Client: A phenylalanine juts from a helix of my target, a bacterial DUF3175 domain-containing protein, in a site edged with arginines. I have an 80-residue minibinder for it.

The target: MLDIEPDIFKSDDPEAVAASLKRSAERSRRRKGTPFQSAMSMLNFYVNRAGRNLPKSRRATLERAKRKLREAFGRKP

The starting binder: YTAEEFAEYLRKNIKAFVREYMAIKEKHRGALSEGELVEIVEGIFARMARMLPGPSEEEYDAVHEEFLSLFHEELEKQEQ

Predicted structure:
């Protein structure tokens, strides 16, 4: 089963999404790369799997979550 | 490799990377969780990245995001 918190992608708060993914990535023992890479990959996987079914506002929130994720890991937005 | 050389390598090989992913997924006949599927994708990237000189950490992250973008774009094409 996924280490991803079940309802985090339904959040309207991009900072909450990023924080949850960071926690999931840092807790995972199956990572093949850095925690940042795993967190970013989880977010991209969801966005692309949801595809056309994802409302435009939700997509915008998740794109903002990518920026917040970079910030949470000390990267440039 | 330069960033441009990496991007070109990625564009030339992305179809094969997606086919590798799909072959692994098919072998398990849909038994893999989303987290496990994510780690397959990351394993493909990690193998590819070991073949290239290391850029700065920031460049490496940018390359990873470009890989994800191209990977998922190609995956959508192959699944249709």
């Amino acid at each position: 089963m996924l280490d991803i918190e079940p309802d985090i992608f339904k959040s309207d708060d991009p900072e909450a999404v990023a924080a949850s993914l960071k926690r999931s990535a840092e807790r995972s023992r199956r990572r093949k790369g850095t925690p940042f890479q795993s967190a970013m990959s989880m977010l991209n996987f969801y966005v692309n799997r949801a595809g056309r079914n994802l409302p435009k506002s939700r997509r915008a929130t998740l794109e903002r979550a990518k920026r917040k994720l970079r910030e949470a890991f000390g990267r440039k937005p | 490799y330069t960033a441009e050389e990496f991007a070109e390598y990625l564009r030339k090989n992305i179809k094969a990377f997606v086919r590798e992913y799909m072959a692994i997924k098919e072998k398990h006949r849909g038994a893999l969780s989303e987290g496990e599927l994510v780690e397959i994708v990351e394993g493909i990237f990690a193998r590819m990245a070991r073949m290239l000189p290391g850029p700065s950490e920031e460049e490496y992250d940018a390359v990873h995001e470009e890989f994800l973008s191209l990977f998922h774009e190609e995956l959508e094409k192959q699944e249709q």

Consultant: That is target F45, and the binder's second and third helices lie against its helix. All structures and binding changes here are computed predictions, not measurements.

Client: Binder E65 touches target M40 and forms a salt bridge with R70. True or false: E65D strengthens predicted binding.

Consultant: False; it is essentially unchanged. Aspartate loses M40 but keeps the bridge, so charge probably matters more than length.

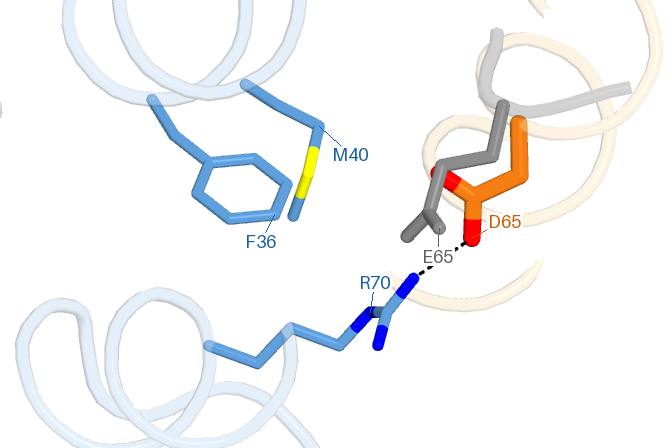
E65D beside target F36, M40 and R70, with the old side chain gray, the new orange and target residues blue. Dashes in these pictures mark polar contacts in a single prediction; only those that persist from model to model count as bonds in the text.

Client: Binder E39 meets target R31 and hydrogen-bonds to K32's backbone; binder D61 touches target F36 and pairs with R75. Summarise the predicted consequence of E39Y/D61W.

Consultant: Reduced binding. The binder shifts, with tyrosine on target M1 and tryptophan across F36, Q37, M40 and S41. The new packing apparently cannot replace the polar links.

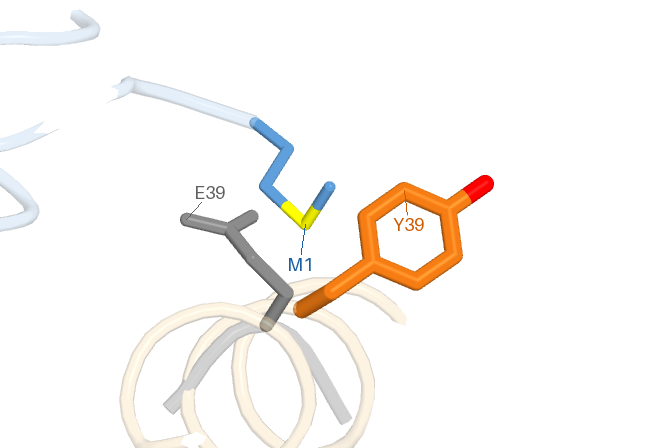
E39Y near target M1, with the old binder overlaid on the new pose.

Client: Binder A46 grazes target K32. With A46L, which way would predicted binding move?

Consultant: Probably nowhere. Leucine rests against target K32 and G33, but covering this loop seems to add little.

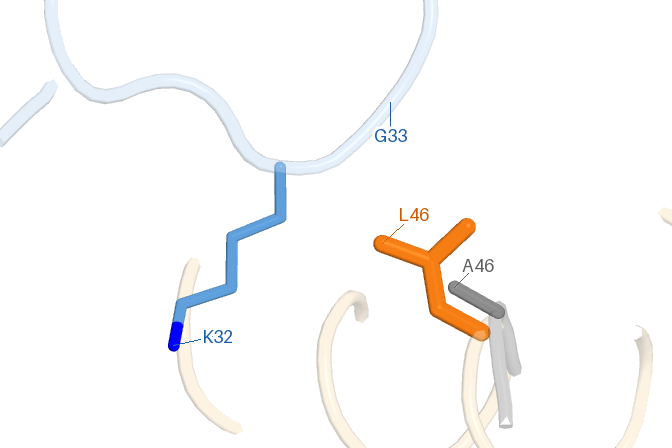
A46L beside target K32 and G33.

Client: Binder E34 pairs with target R49, and binder E42 hydrogen-bonds to target S41. How does E34Y/E42F compare with the current lead?

Consultant: It is predicted to bind far worse, with no reliable placement. Two rings replacing polar contacts may fit poorly, but neither can be singled out.

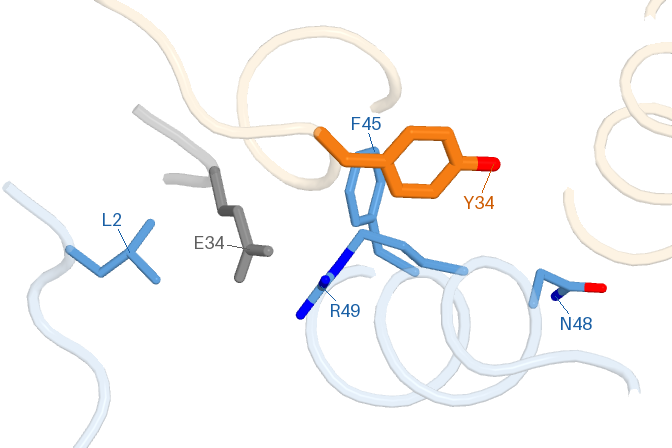
E34Y overlaid on the earlier pose, near target L2, F45, N48 and R49.

Client: Binder E58 skims target K76, while binder E65 pairs with target R70. Is E58K/E65R expected to bind worse?

Consultant: Yes, far worse, and no convincing arrangement emerges. The new positive charges are plausibly repelled by this basic patch.

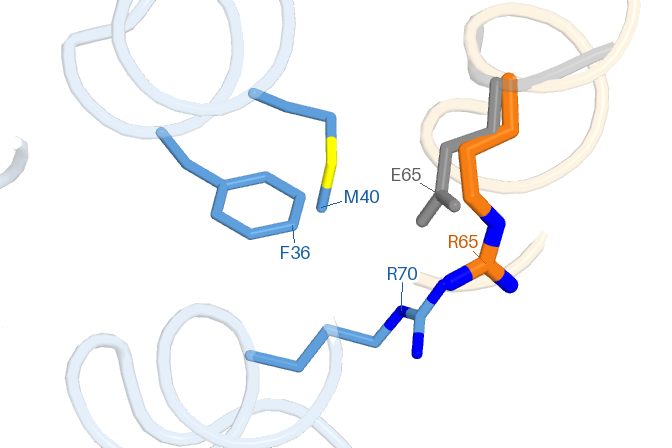
E65R overlaid on the earlier pose, near target F36, M40 and R70.

Client: Binder E36 makes a salt bridge with target R30. What happens with E36R?

Consultant: Predicted binding is roughly unchanged. Arginine sits near the like-charged R30 and touches target M1, so that bridge looks dispensable.

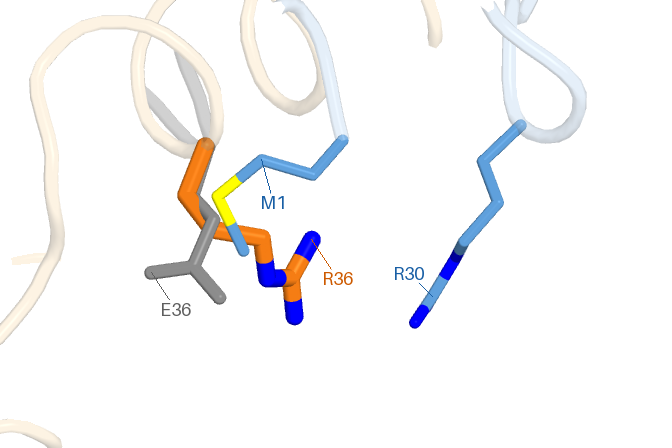
E36R beside target M1 and R30.

Client: Binder Y60 leans on target Q37. True or false: Y60E strengthens predicted binding.

Consultant: True, it improves, making this the current lead. Glutamate hydrogen-bonds to Q37, and binder E57 now reaches target T34. A flexible polar side chain may suit this spot better than a ring.

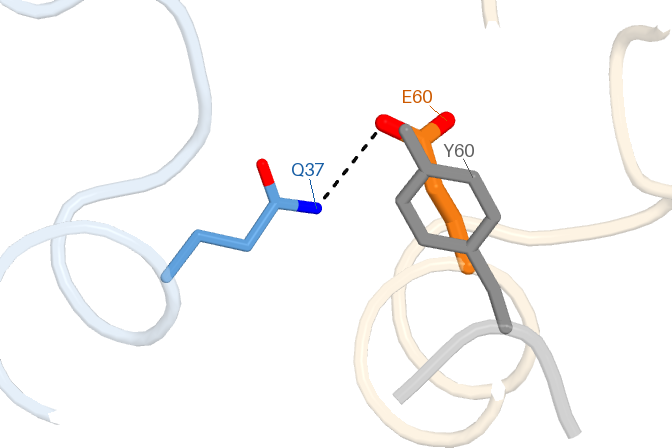
Y60E beside target Q37.

Client: Binder E34 now touches target F45 as well as R49; binder M48 has no lasting target contact. Summarise E34S/M48V.

Consultant: Greatly enhanced predicted binding, and both swaps carry forward. Serine gives up the R49 bridge and only brushes F45, while valine makes no steady contact. The contacts don't explain the gain, or which swap supplies it.

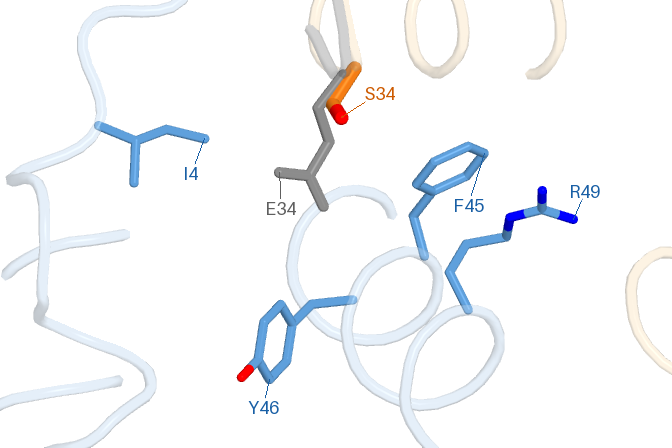
E34S near target I4, F45, Y46 and R49.

Client: Binder E57 touches target T34 and pairs with R75; binder E60 bonds to target Q37. If the current lead acquires E57D/E60R, where does predicted binding go?

Consultant: It most likely stays flat. The new residues merely graze R75 and Q37 respectively, suggesting that neither polar link is essential.

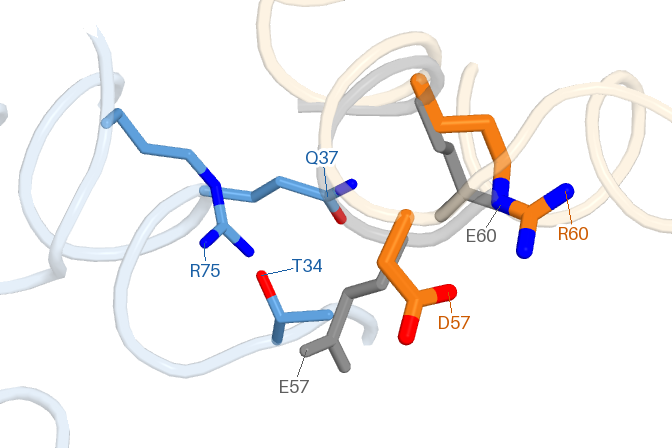
E57D/E60R near target T34, Q37 and R75.

Client: Binder D61 now hydrogen-bonds to target T34 and Q37, besides meeting F36 and R75. How does D61E compare?

Consultant: It binds worse in the prediction. Glutamate keeps the T34 bond and R75 bridge but loses the Q37 bond. The charge is identical, so the extra length probably spoils the fit.

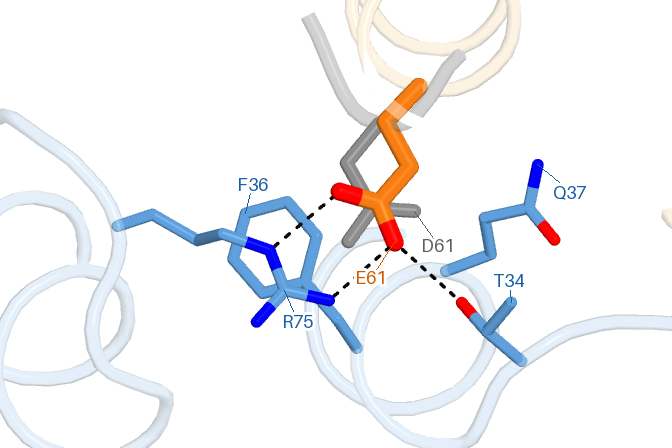
D61E among target T34, F36, Q37 and R75.

Client: Neither V41 nor S69 of the binder consistently reaches the target. Is V41I/S69D predicted to be worse?

Consultant: No, it's better, and becomes the current lead. Isoleucine reaches target F45, while aspartate just skims N44. Extra cover for the ring is a plausible cause, though this round doesn't separate the swaps.

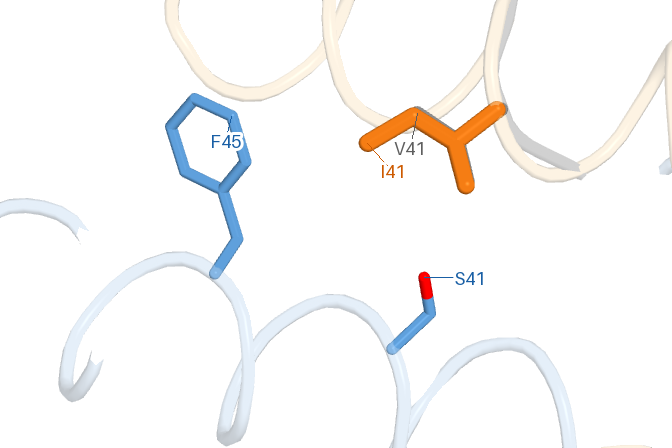
V41I beside target S41 and F45.

Client: Binder Y21, on the first helix, grazes target F45; binder H64 rests on target Q37. What happens with Y21R/H64M?

Consultant: Predicted binding gets much weaker. Both positions keep those contacts, but binder I41 leaves target F45 and binder E42 loses its hydrogen bond to target S41. The harm may be indirect.

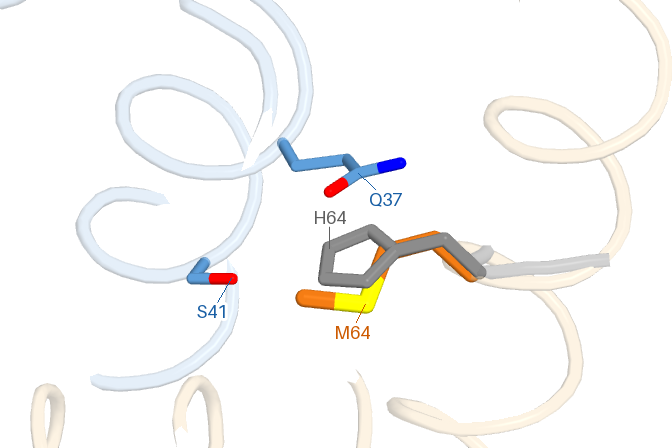
H64M beside target Q37 and S41.

Client: Binder E42 touches target K32 and bonds to S41; binder E58 lies against target R75. True or false: E42A/E58D strengthens predicted binding.

Consultant: False; it weakens. Aspartate gains a salt bridge with R75, but alanine loses S41 and scarcely reaches K32. That loss probably outweighs the gain.

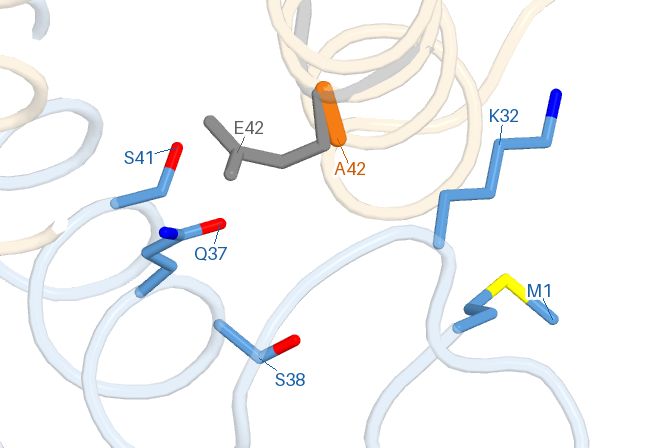
E42A near target M1, K32, Q37, S38 and S41.

Client: Binder H72 lies against target F45 and N48, and binder D61 holds its polar network. Summarise D61E/H72F.

Consultant: Reduced predicted binding. Phenylalanine adds target N44, but glutamate again drops the bond to target Q37. Since D61E fares worse alone, it is the likelier cause.

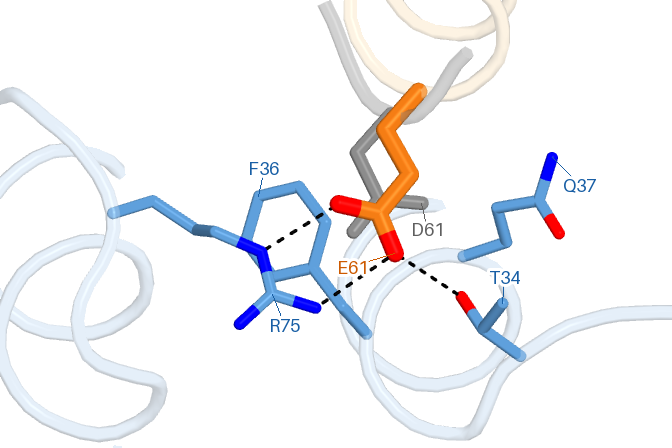
D61E beside target T34, F36, Q37 and R75.

Client: Binder L68 nestles among target M40, S41 and N44. Which way would L68M move predicted binding?

Consultant: Probably nowhere. Methionine loses M40 but keeps the other two, so a similarly sized hydrophobic residue seems adequate.

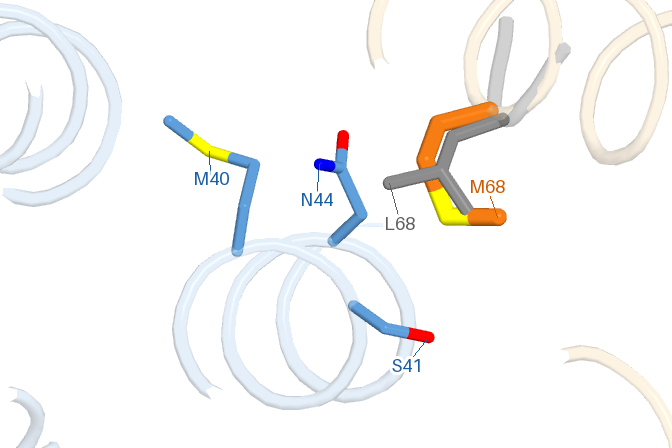
L68M beside target M40, S41 and N44.

Client: Binder E57 and D61 both pair with target R75. How does E57F/D61F compare with the current lead?

Consultant: Modelled binding is far worse. The binder sits differently, with its F57 on target F45, Y46 and R49, and its F61 on target M1, I4, M42 and F45. Removing both acids probably releases the anchor around R75.

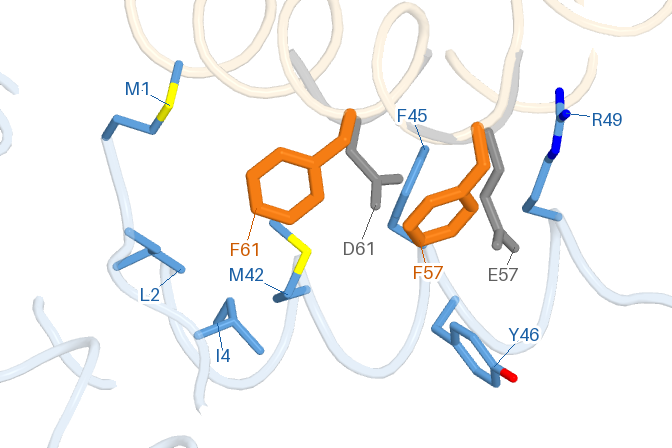
E57F/D61F near target M1, L2, I4, M42, F45, Y46 and R49, with the old binder overlaid on the new pose.

Client: Binder E65 meets target F36, M40 and R70; binder H72 meets target F45 and N48. Is E65D/H72Y predicted to be worse?

Consultant: No, it's comparable. Aspartate keeps the R70 bridge and tyrosine adds target N44 and R49, while binder I41 slips off target F45. Gains and losses may cancel.

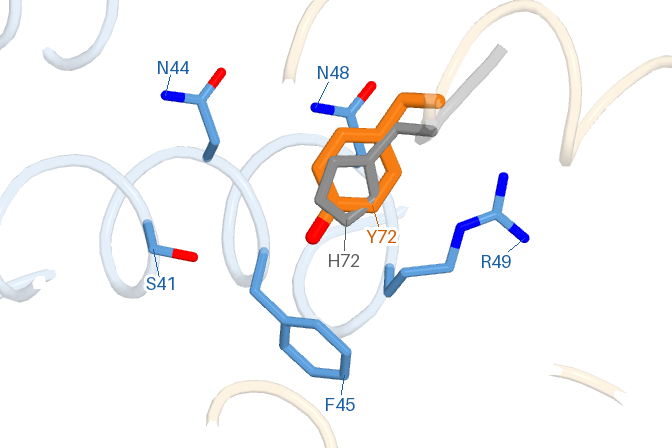
H72Y near target S41, N44, F45, N48 and R49.

Client: Back to the binder's two acids bridging target R75: what happens with E57M/D61M?

Consultant: Expected binding gets far weaker. The binder relocates, with its M57 on target F45, Y46 and R49, and its M61 on target M42 and F45. Flexible hydrophobic chains apparently cannot replace the acids either.

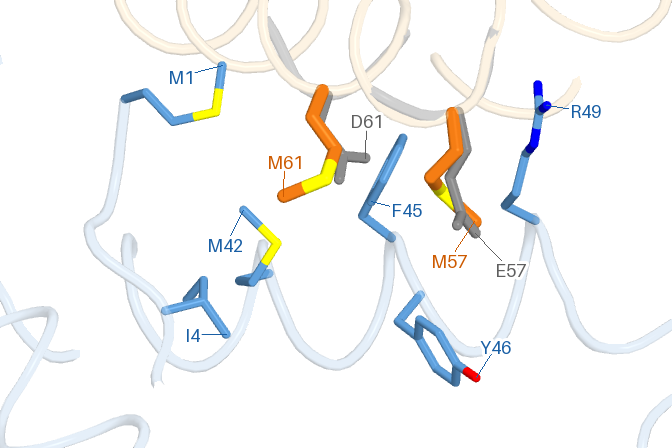
E57M/D61M near target M1, I4, M42, F45, Y46 and R49, with the old binder overlaid on the new pose.

Client: Binder E60 bonds to target Q37, and binder E79 pairs with target R49. True or false: E60H/E79D strengthens predicted binding.

Consultant: False; it gets weaker. Histidine hardly reaches Q37, and aspartate loses R49. The Q37 bond is expendable in E57D/E60R, so the lost bridge or the ring itself may matter more.

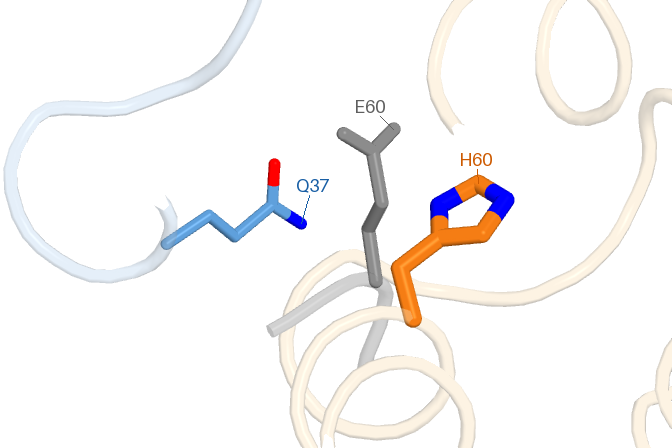
E60H beside target Q37.

Client: Which design comes out best overall?

Consultant: The one carrying E34S/V41I/M48V/Y60E/S69D, predicted to bind far better than the start, with a confidently modelled interface.

Its sequence: YTAEEFAEYLRKNIKAFVREYMAIKEKHRGALSSGELVEIIEGIFARVARMLPGPSEEEEDAVHEEFLDLFHEELEKQEQ

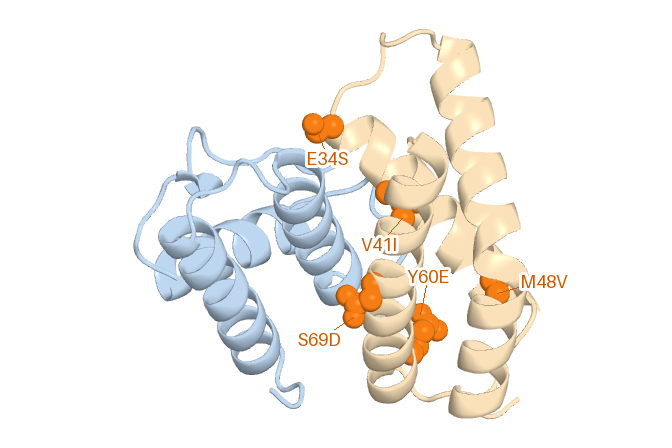
The final complex, with the target pale blue, the binder pale orange and side chains that differ from the start as orange spheres.

Client: What does this target want from a binder?

Consultant: The predictions favor an acidic third helix facing target R70 and R75. Binder position 61 prefers aspartate, which links target T34, Q37 and R75, whereas binder 65 takes either acid and 60 does better with glutamate than tyrosine.

Around target F45, they favor hydrophobic cover from binder L37, V38 and I41, with histidine or tyrosine at 72. In the middle, binder E42 hydrogen-bonds to target S41, and binder 68 accepts leucine or methionine. The binder's S34 with V48, and I41 with D69, are supported only as pairs.

They argue against lengthening binder D61, making 57 and 61 both hydrophobic, turning 58 and 65 both positive, or putting rings at both 34 and 42. Y21R/H64M, E42A/E58D and E60H/E79D are also disfavored. Extra contact alone, as with A46L, need not improve predicted binding.